Engineer: How does a nanobody grip a patch rich in exposed phenylalanines and other nonpolar side chains, with acidic residues alongside? The target is a VOC domain-containing protein from Acidobacteriota, or possibly one domain of it.

Target sequence: MRLHTTSPVFLVADVAATISWYRENLGFDGLPFPEHPPHFFGIMTRDDVEIMLQQLDGYEKPDVYEKREGGVWHVYVRMEGVRELYEQVSQRPGVTLLEPLCEQPYGQVEFVVRDPNGYAIVFSERKT

Starting nanobody: EVQLVESGGGLVQAGGSLRLSCVASGITDDLLFLAWYRQPPGNERDWVATILFSKERYADSVKGRFTVSRDNAKNTLYLQMNSLEPEDTATYYCWDLRKRIWGQGTLVTVSS

Predicted structure:
Amino acid sequence: MRLHTTSPVFLVADVAATISWYRENLGFDGLPFPEHPPHFFGIMTRDDVEIMLQQLDGYEKPDVYEKREGGVWHVYVRMEGVRELYEQVSQRPGVTLLEPLCEQPYGQVEFVVRDPNGYAIVFSERKT
Amino acid sequence: EVQLVESGGGLVQAGGSLRLSCVASGITDDLLFLAWYRQPPGNERDWVATILFSKERYADSVKGRFTVSRDNAKNTLYLQMNSLEPEDTATYYCWDLRKRIWGQGTLVTVSS
């Protein structure tokens, strides 16, 4: 018996708008489903990373990032080229940085982005 | 490597029934995100029905007449079409949302 991988599933108010934001700001590719409104699902990908979306009209996710020491994370992305990605992402006006690029005591270089729905995405690379 | 094959189309009189099958091959441990679409002659493909996370969903035009179901052991999505109307005449396609692939389609013709 072997587990292979996982895909986060985010509950969002607007699947199409979420996909558009990830495409424009984080380089994801994806389509809403059904392709004509009303949409109720979506899948977006970049490289080996897949995030699925469920639509609930009017949903507003509570923002609890500041209620926990160290913040609240939703996705931890292990990657190569985190400094290059940070330079691209940190200059975008549509991007909210929860944490700037920082070397962590556990040997990772990381930054944290908040998406428009309040999901915190960590981009992390092992320090070389 | 995922391939989708539809079958079960044909000619049927209005008020009749047909059952379509979509067999998926090359499935590994991925979730099946299969949906039924149809393309009426001279028109764009329109979404018809799906099962997503154990929820059946239908386009308004087919609610109460069509039933989608799936057999996970056979990797098959079914579409039971009852009370068929001439407006249901179309090529019916299976679509996999994750791989973004279409089947080749099966023609349904509903005569009045």
């Amino acid at each position: 018996m072997r587990l292979h991988t996982t895909s986060p599933v985010f509950l969002v108010a607007d699947v199409a708008a979420t996909i558009s934001w990830y495409r424009e700001n984080l380089g994801f590719d994806g389509l809403p489903f059904p392709e004509h409104p009303p949409h109720f699902f979506g899948i977006m990908t970049r490289d080996d990373v897949e995030i699925m979306l469920q639509q609930l009209d009017g949903y507003e996710k509570p923002d609890v990032y500041e209620k926990r020491e160290g913040g609240v994370w939703h996705v931890y992305v292990r990657m190569e080229g985190v400094r290059e990605l940070y330079e691209q992402v940190s200059q975008r006006p549509g991007v909210t940085l929860l944490e700037p690029l920082c070397e962590q005591p556990y040997g990772q270089v990381e930054f944290v982005v908040r998406d428009p729905n309040g999901y915190a995405i960590v981009f992390s690379e092992r320090k070389t | 490597e995922v391939q989708l094959v539809e079958s079960g189309g044909g000619l049927v009189q209005a008020g009749g029934s047909l059952r379509l099958s979509c067999v998926a091959s090359g499935i590994t441990d991925d979730l099946l995100f299969l949906a039924w679409y149809r393309q009426p002659p001279g028109n764009e493909r329109d979404w018809v029905a799906t099962i997503l996370f154990s929820k059946e969903r239908y386009a308004d035009s087919v609610k109460g007449r069509f039933t989608v179901s799936r057999d996970n052991a056979k990797n098959t999505l079914y579409l039971q079409m009852n009370s068929l109307e001439p407006e249901d005449t179309a090529t019916y396609y299976c679509w996999d949302l994750r791989k973004r692939i279409w089947g080749q389609g099966t023609l349904v013709t509903v005569s009045s």

Analyst: It has to cover greasy strands and loops without burying charges unpaired. The structures and binding effects here may be plausible, but all are computed rather than measured. Numbering runs sequentially along each chain, with no antibody scheme.

Engineer: What does the binder replacement R98G in CDR3 do?

Analyst: It is predicted to weaken binding greatly. Arg98 forms a salt bridge with target Glu50, and with glycine no reliable pose emerges. Losing that charge pair is a likely cause, though glycine may also loosen the loop.

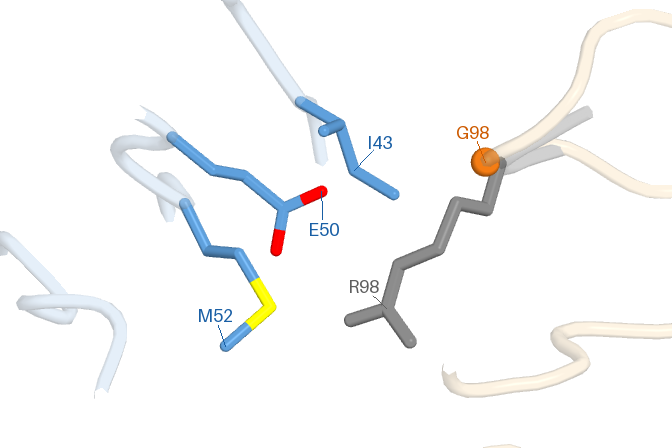
R98G near target Ile43, Glu50 and Met52, with the old side chain gray, the new residue orange and the target blue, as in all the close-ups. Each close-up shows one of several predicted models, with close polar atoms joined by dashes; the text follows the consensus of the predictions, so the two can differ.

Engineer: And F53K with R57D, both in CDR2?

Analyst: That variant scores far below the incumbent, our best design so far. Binder Phe53 rests on target Phe41, and Arg57 on target Phe40. The new placement is uncertain. Lysine and aspartate may suit those rings poorly, but their effects can't be separated.

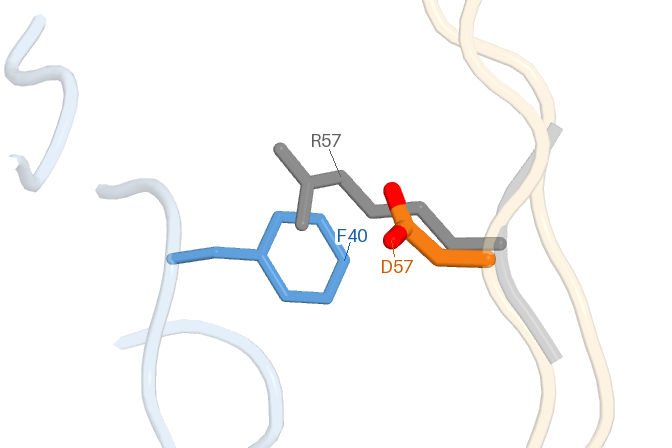
R57D beside target Phe40.

Engineer: What about F33W in CDR1 with L97W in CDR3?

Analyst: A predicted loss. Binder Phe33 lies against target Ile43 and Met52, while Leu97 meets target Phe33, Phe41 and Ile43. Two tryptophans might crowd this shared surface, but there is no dependable pose to check.

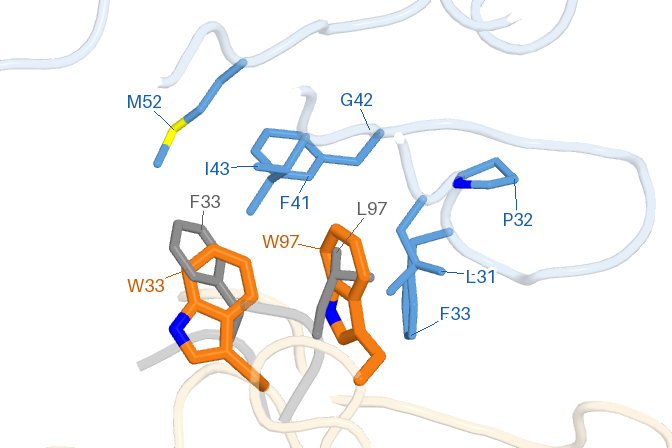
L97W and F33W near target Phe33, Phe41, Ile43 and Met52.

Engineer: How do L52I and R57L fare in CDR2?

Analyst: They score about level with the incumbent, which stays. Ile52 keeps leucine's contacts with target Phe40 and Phe41 and adds target Phe33. Leu57 holds target Phe40 and adds Pro34. Other contacts come and go: binder Lys55 reaches target Phe40, for instance, while Trp47 leaves it. The changes may simply offset each other.

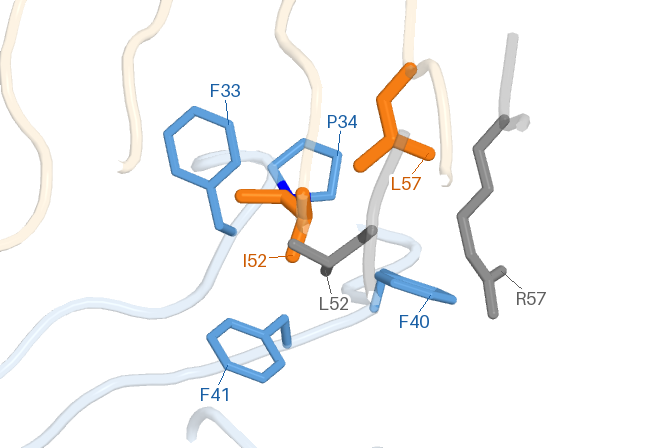
L52I and R57L with target Phe33, Pro34, Phe40 and Phe41.

Engineer: And L52F with R57V?

Analyst: The pair is predicted to destabilize the complex. Both original side chains lean on target Phe40, and Leu52 also on Phe41. The variant can't be placed with confidence, so contacts don't reveal the cause.

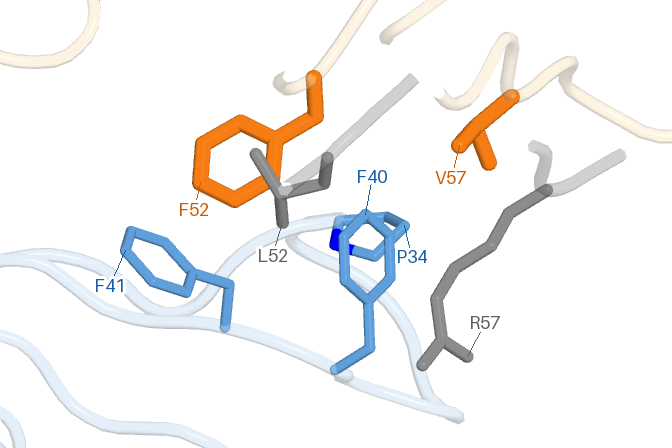
L52F and R57V near target Pro34, Phe40 and Phe41.

Engineer: What does L52F do alone?

Analyst: Predicted binding is essentially unchanged, so Leu52 stays. Phe52 still covers target Phe40 and Phe41 and also reaches target Phe33. The position seems to accept several nonpolar shapes, which points to Val57, at least alongside Phe52, as the previous variant's problem.

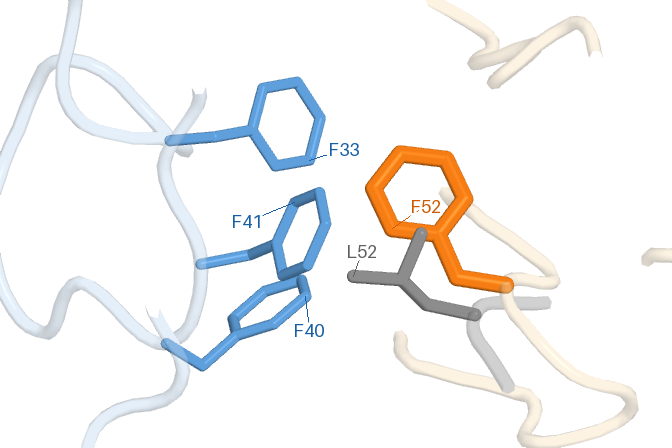
L52F with target Phe33, Phe40 and Phe41.

Engineer: Suppose L52D is combined with R98Y.

Analyst: The predicted loss is large, and no trustworthy pose remains. Aspartate puts a charge where leucine covers target Phe40 and Phe41, and tyrosine can't reproduce the salt bridge to target Glu50. Either could be responsible.

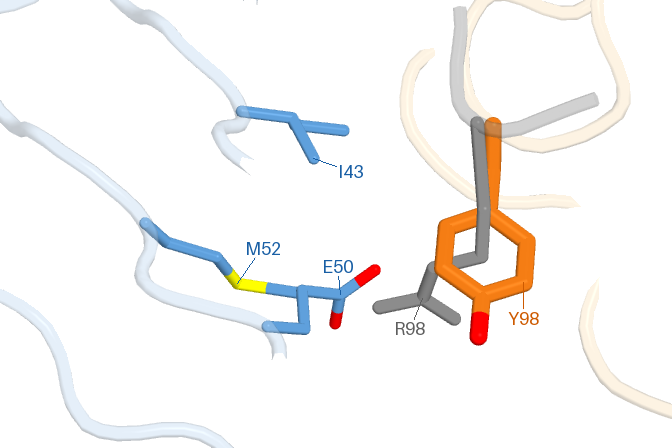
R98Y near target Ile43, Glu50 and Met52.

Engineer: What about T50F in CDR2 with R100F in CDR3?

Analyst: It scores far below the incumbent. Binder Thr50 sits against target Phe33 and Phe40, while Arg100 pairs with target Asp29 and lies along Gly30 and Leu31. The variant's pose is unresolved. Crowding at position 50 and the missing charge at 100 are both possible causes.

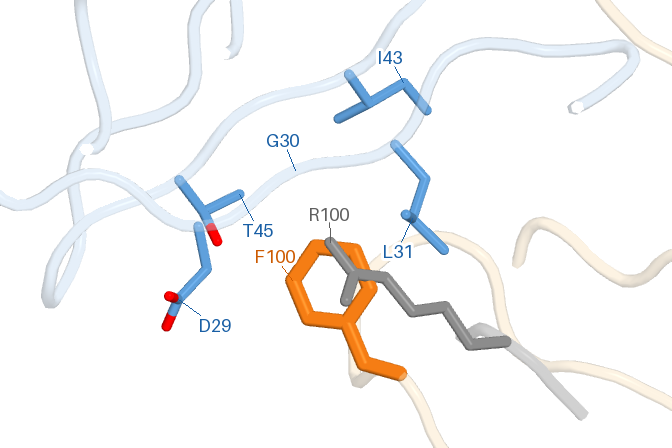
R100F near target Asp29, Gly30 and Leu31.

Engineer: And F33I with R57H?

Analyst: This variant is predicted to strengthen binding and becomes the incumbent. Ile33 only grazes target Phe41 and Ile43, where phenylalanine pressed on Ile43 and Met52. His57 keeps arginine's contact with target Phe40. Elsewhere, binder Tyr37 reaches target Glu35, Phe53 reaches target Gln54, and Arg98 gains target Ile43 as Leu97 loses it. The binder may be settling differently, but the contacts don't clearly explain the gain, and neither replacement can take sole credit.

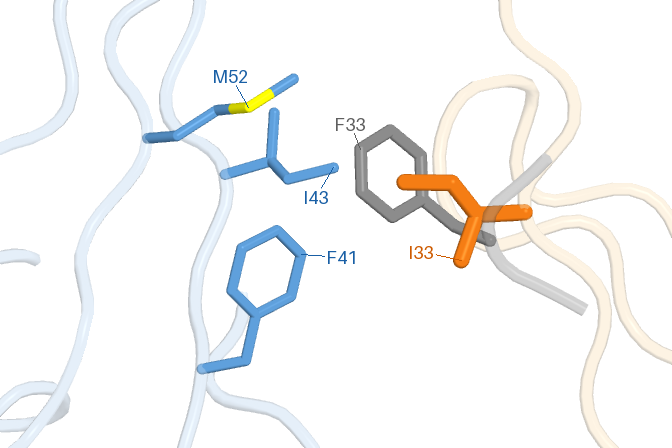
F33I with target Phe41, Ile43 and Met52.

Engineer: On that background, what does R100Y do?

Analyst: It is predicted to weaken binding. Arginine's salt bridge to target Asp29 disappears, and tyrosine merely brushes target Asp29, Gly30, Leu31 and Ile43. Such light contact apparently can't replace the charge pair.

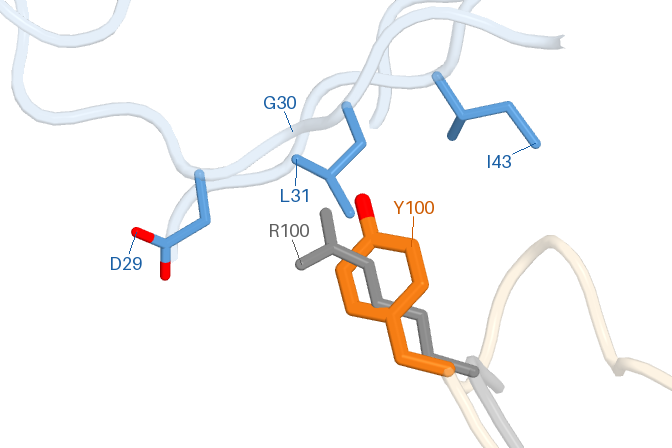
R100Y with target Asp29, Gly30, Leu31 and Ile43.

Engineer: How does L97Y fare?

Analyst: It is predicted to stabilize the complex and is carried forward. In the incumbent, Leu97 touches target Phe33 and Phe41. Tyr97 keeps those, adds packing against target Leu31 and Ile43, and hydrogen-bonds to the backbone of both. A ring tipped with a hydroxyl can cover nonpolar surface while satisfying exposed backbone groups. That probably outweighs binder Tyr37 and Trp47 leaving target Phe33, and Phe53 leaving target Gln54.

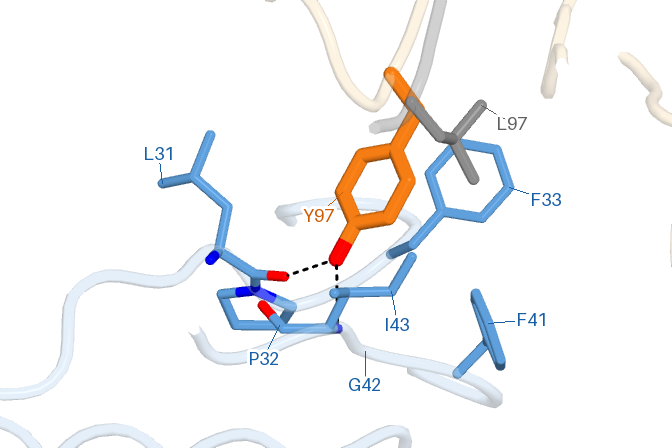
L97Y with target Leu31, Phe33, Phe41 and Ile43.

Engineer: What about Y97H with R98T?

Analyst: A large predicted loss. His97 retains target Leu31, including the backbone hydrogen bond, and target Phe33, but loses Phe41 and Ile43. Thr98 gives up the salt bridge to target Glu50 and only skims Ile43, which arginine lay against. Both side chains are shorter, and either loss of reach could matter.

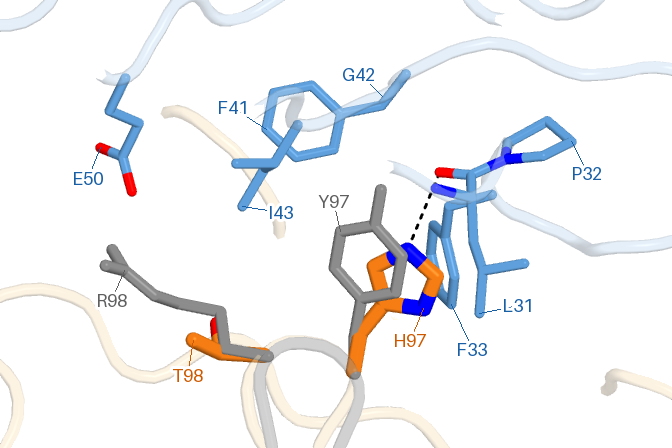
Y97H and R98T with target Leu31, Phe33, Phe41, Ile43 and Glu50.

Engineer: And R100T?

Analyst: It scores below the incumbent. Arg100 pairs with target Asp29 and rests on Leu31, whereas threonine keeps no lasting contact with the target. It is uncharged and probably too short.

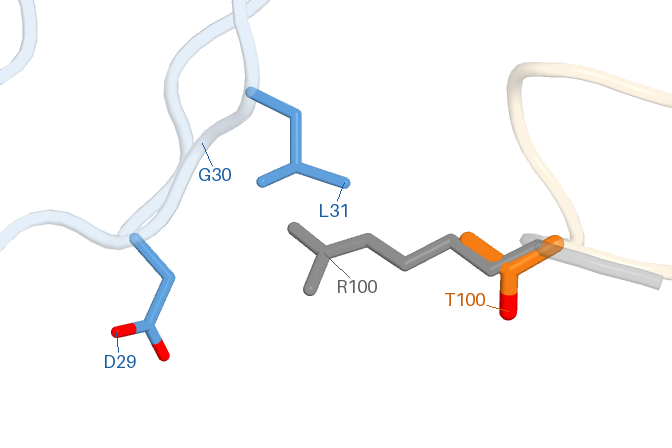
R100T near target Asp29, Gly30 and Leu31.

Engineer: What does A35R do in CDR1?

Analyst: It is predicted to destabilize the complex severely. Binder Ala35 tucks against target Phe33, and the arginine variant has no credible pose. My inference is that a long, charged side chain doesn't fit where a methyl group does.

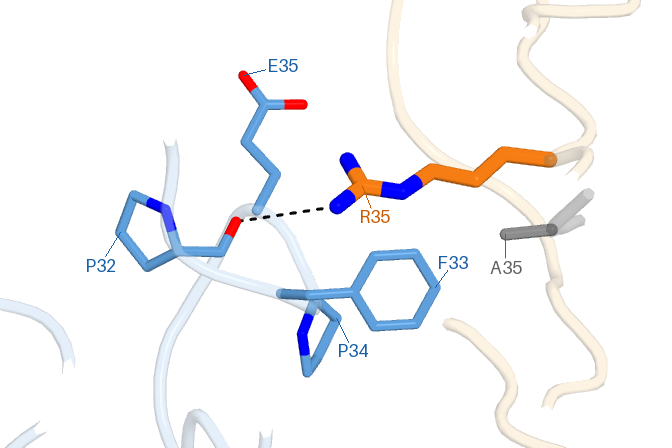
A35R near target Phe33, Pro34 and Glu35.

Engineer: What about R100Y, now with Tyr97 present?

Analyst: Here it scores far below the incumbent. Tyr100 keeps contact with target Leu31 but forfeits the salt bridge to Asp29. The contacts don't explain why the drop is steeper than before.

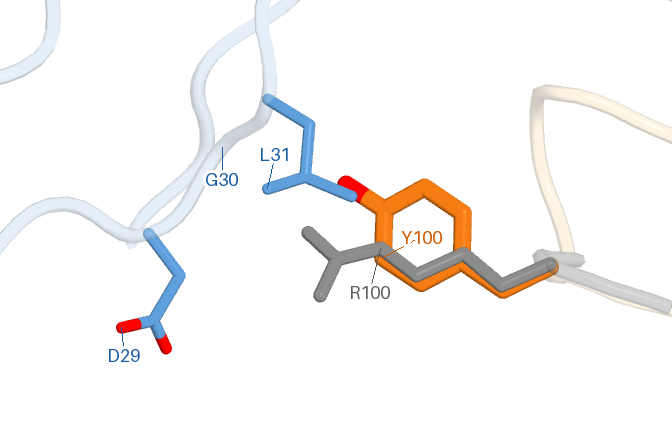
R100Y with target Asp29, Gly30 and Leu31.

Engineer: And R100K?

Analyst: Lysine is predicted to weaken binding. It rests on target Leu31 as arginine does, but makes no salt bridge with Asp29. Positive charge alone seems insufficient, so arginine's reach and forked guanidinium group may matter.

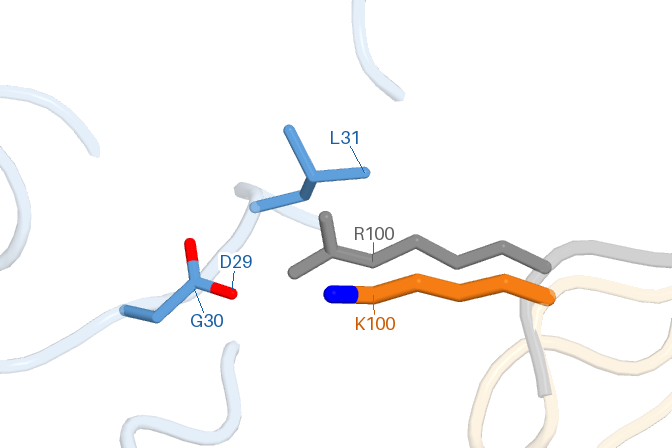
R100K with target Asp29, Gly30 and Leu31.

Engineer: Which design comes out best overall?

Analyst: The one carrying F33I, R57H and L97Y. It scores far above the start, though its predicted interface is only moderately confident.

Final nanobody: EVQLVESGGGLVQAGGSLRLSCVASGITDDLLILAWYRQPPGNERDWVATILFSKEHYADSVKGRFTVSRDNAKNTLYLQMNSLEPEDTATYYCWDYRKRIWGQGTLVTVSS

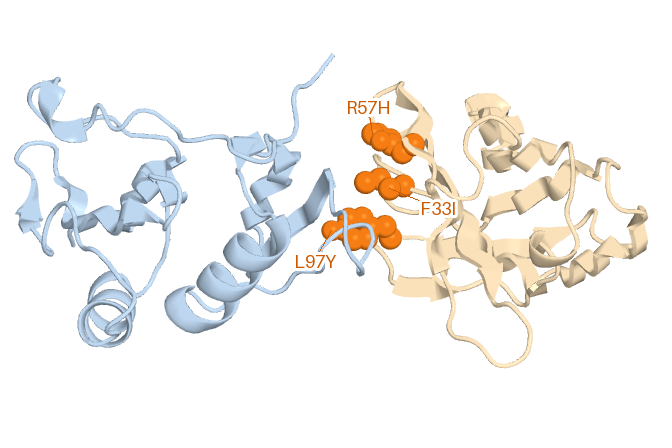
The final complex, with the target pale blue, the binder pale orange and the side chains that differ from the start as orange spheres.

Engineer: What does this target want from a binder?

Analyst: The predictions favor close cover of target Phe33, Phe40 and Phe41, supplied by binder Ala35, Trp47, Thr50, Leu52 and Phe53. Position 52 tolerates leucine or phenylalanine, and isoleucine when paired with Leu57. Ile33 and His57 are favored as a pair. At 97 they favor tyrosine, which combines packing with hydrogen bonds to the backbone of target Leu31 and Ile43. In the final model, framework Tyr37 also hydrogen-bonds to target Glu35.

They also favor arginines at binder positions 98 and 100, paired with target Glu50 and Asp29. Every variant that removes either scores lower, even with lysine at 100. Avoid those removals and arginine at 35. On weaker evidence from paired replacements, be wary of new charges against the target's rings, a bulky residue at 50, valine at 57, and tryptophans at 33 and 97 together.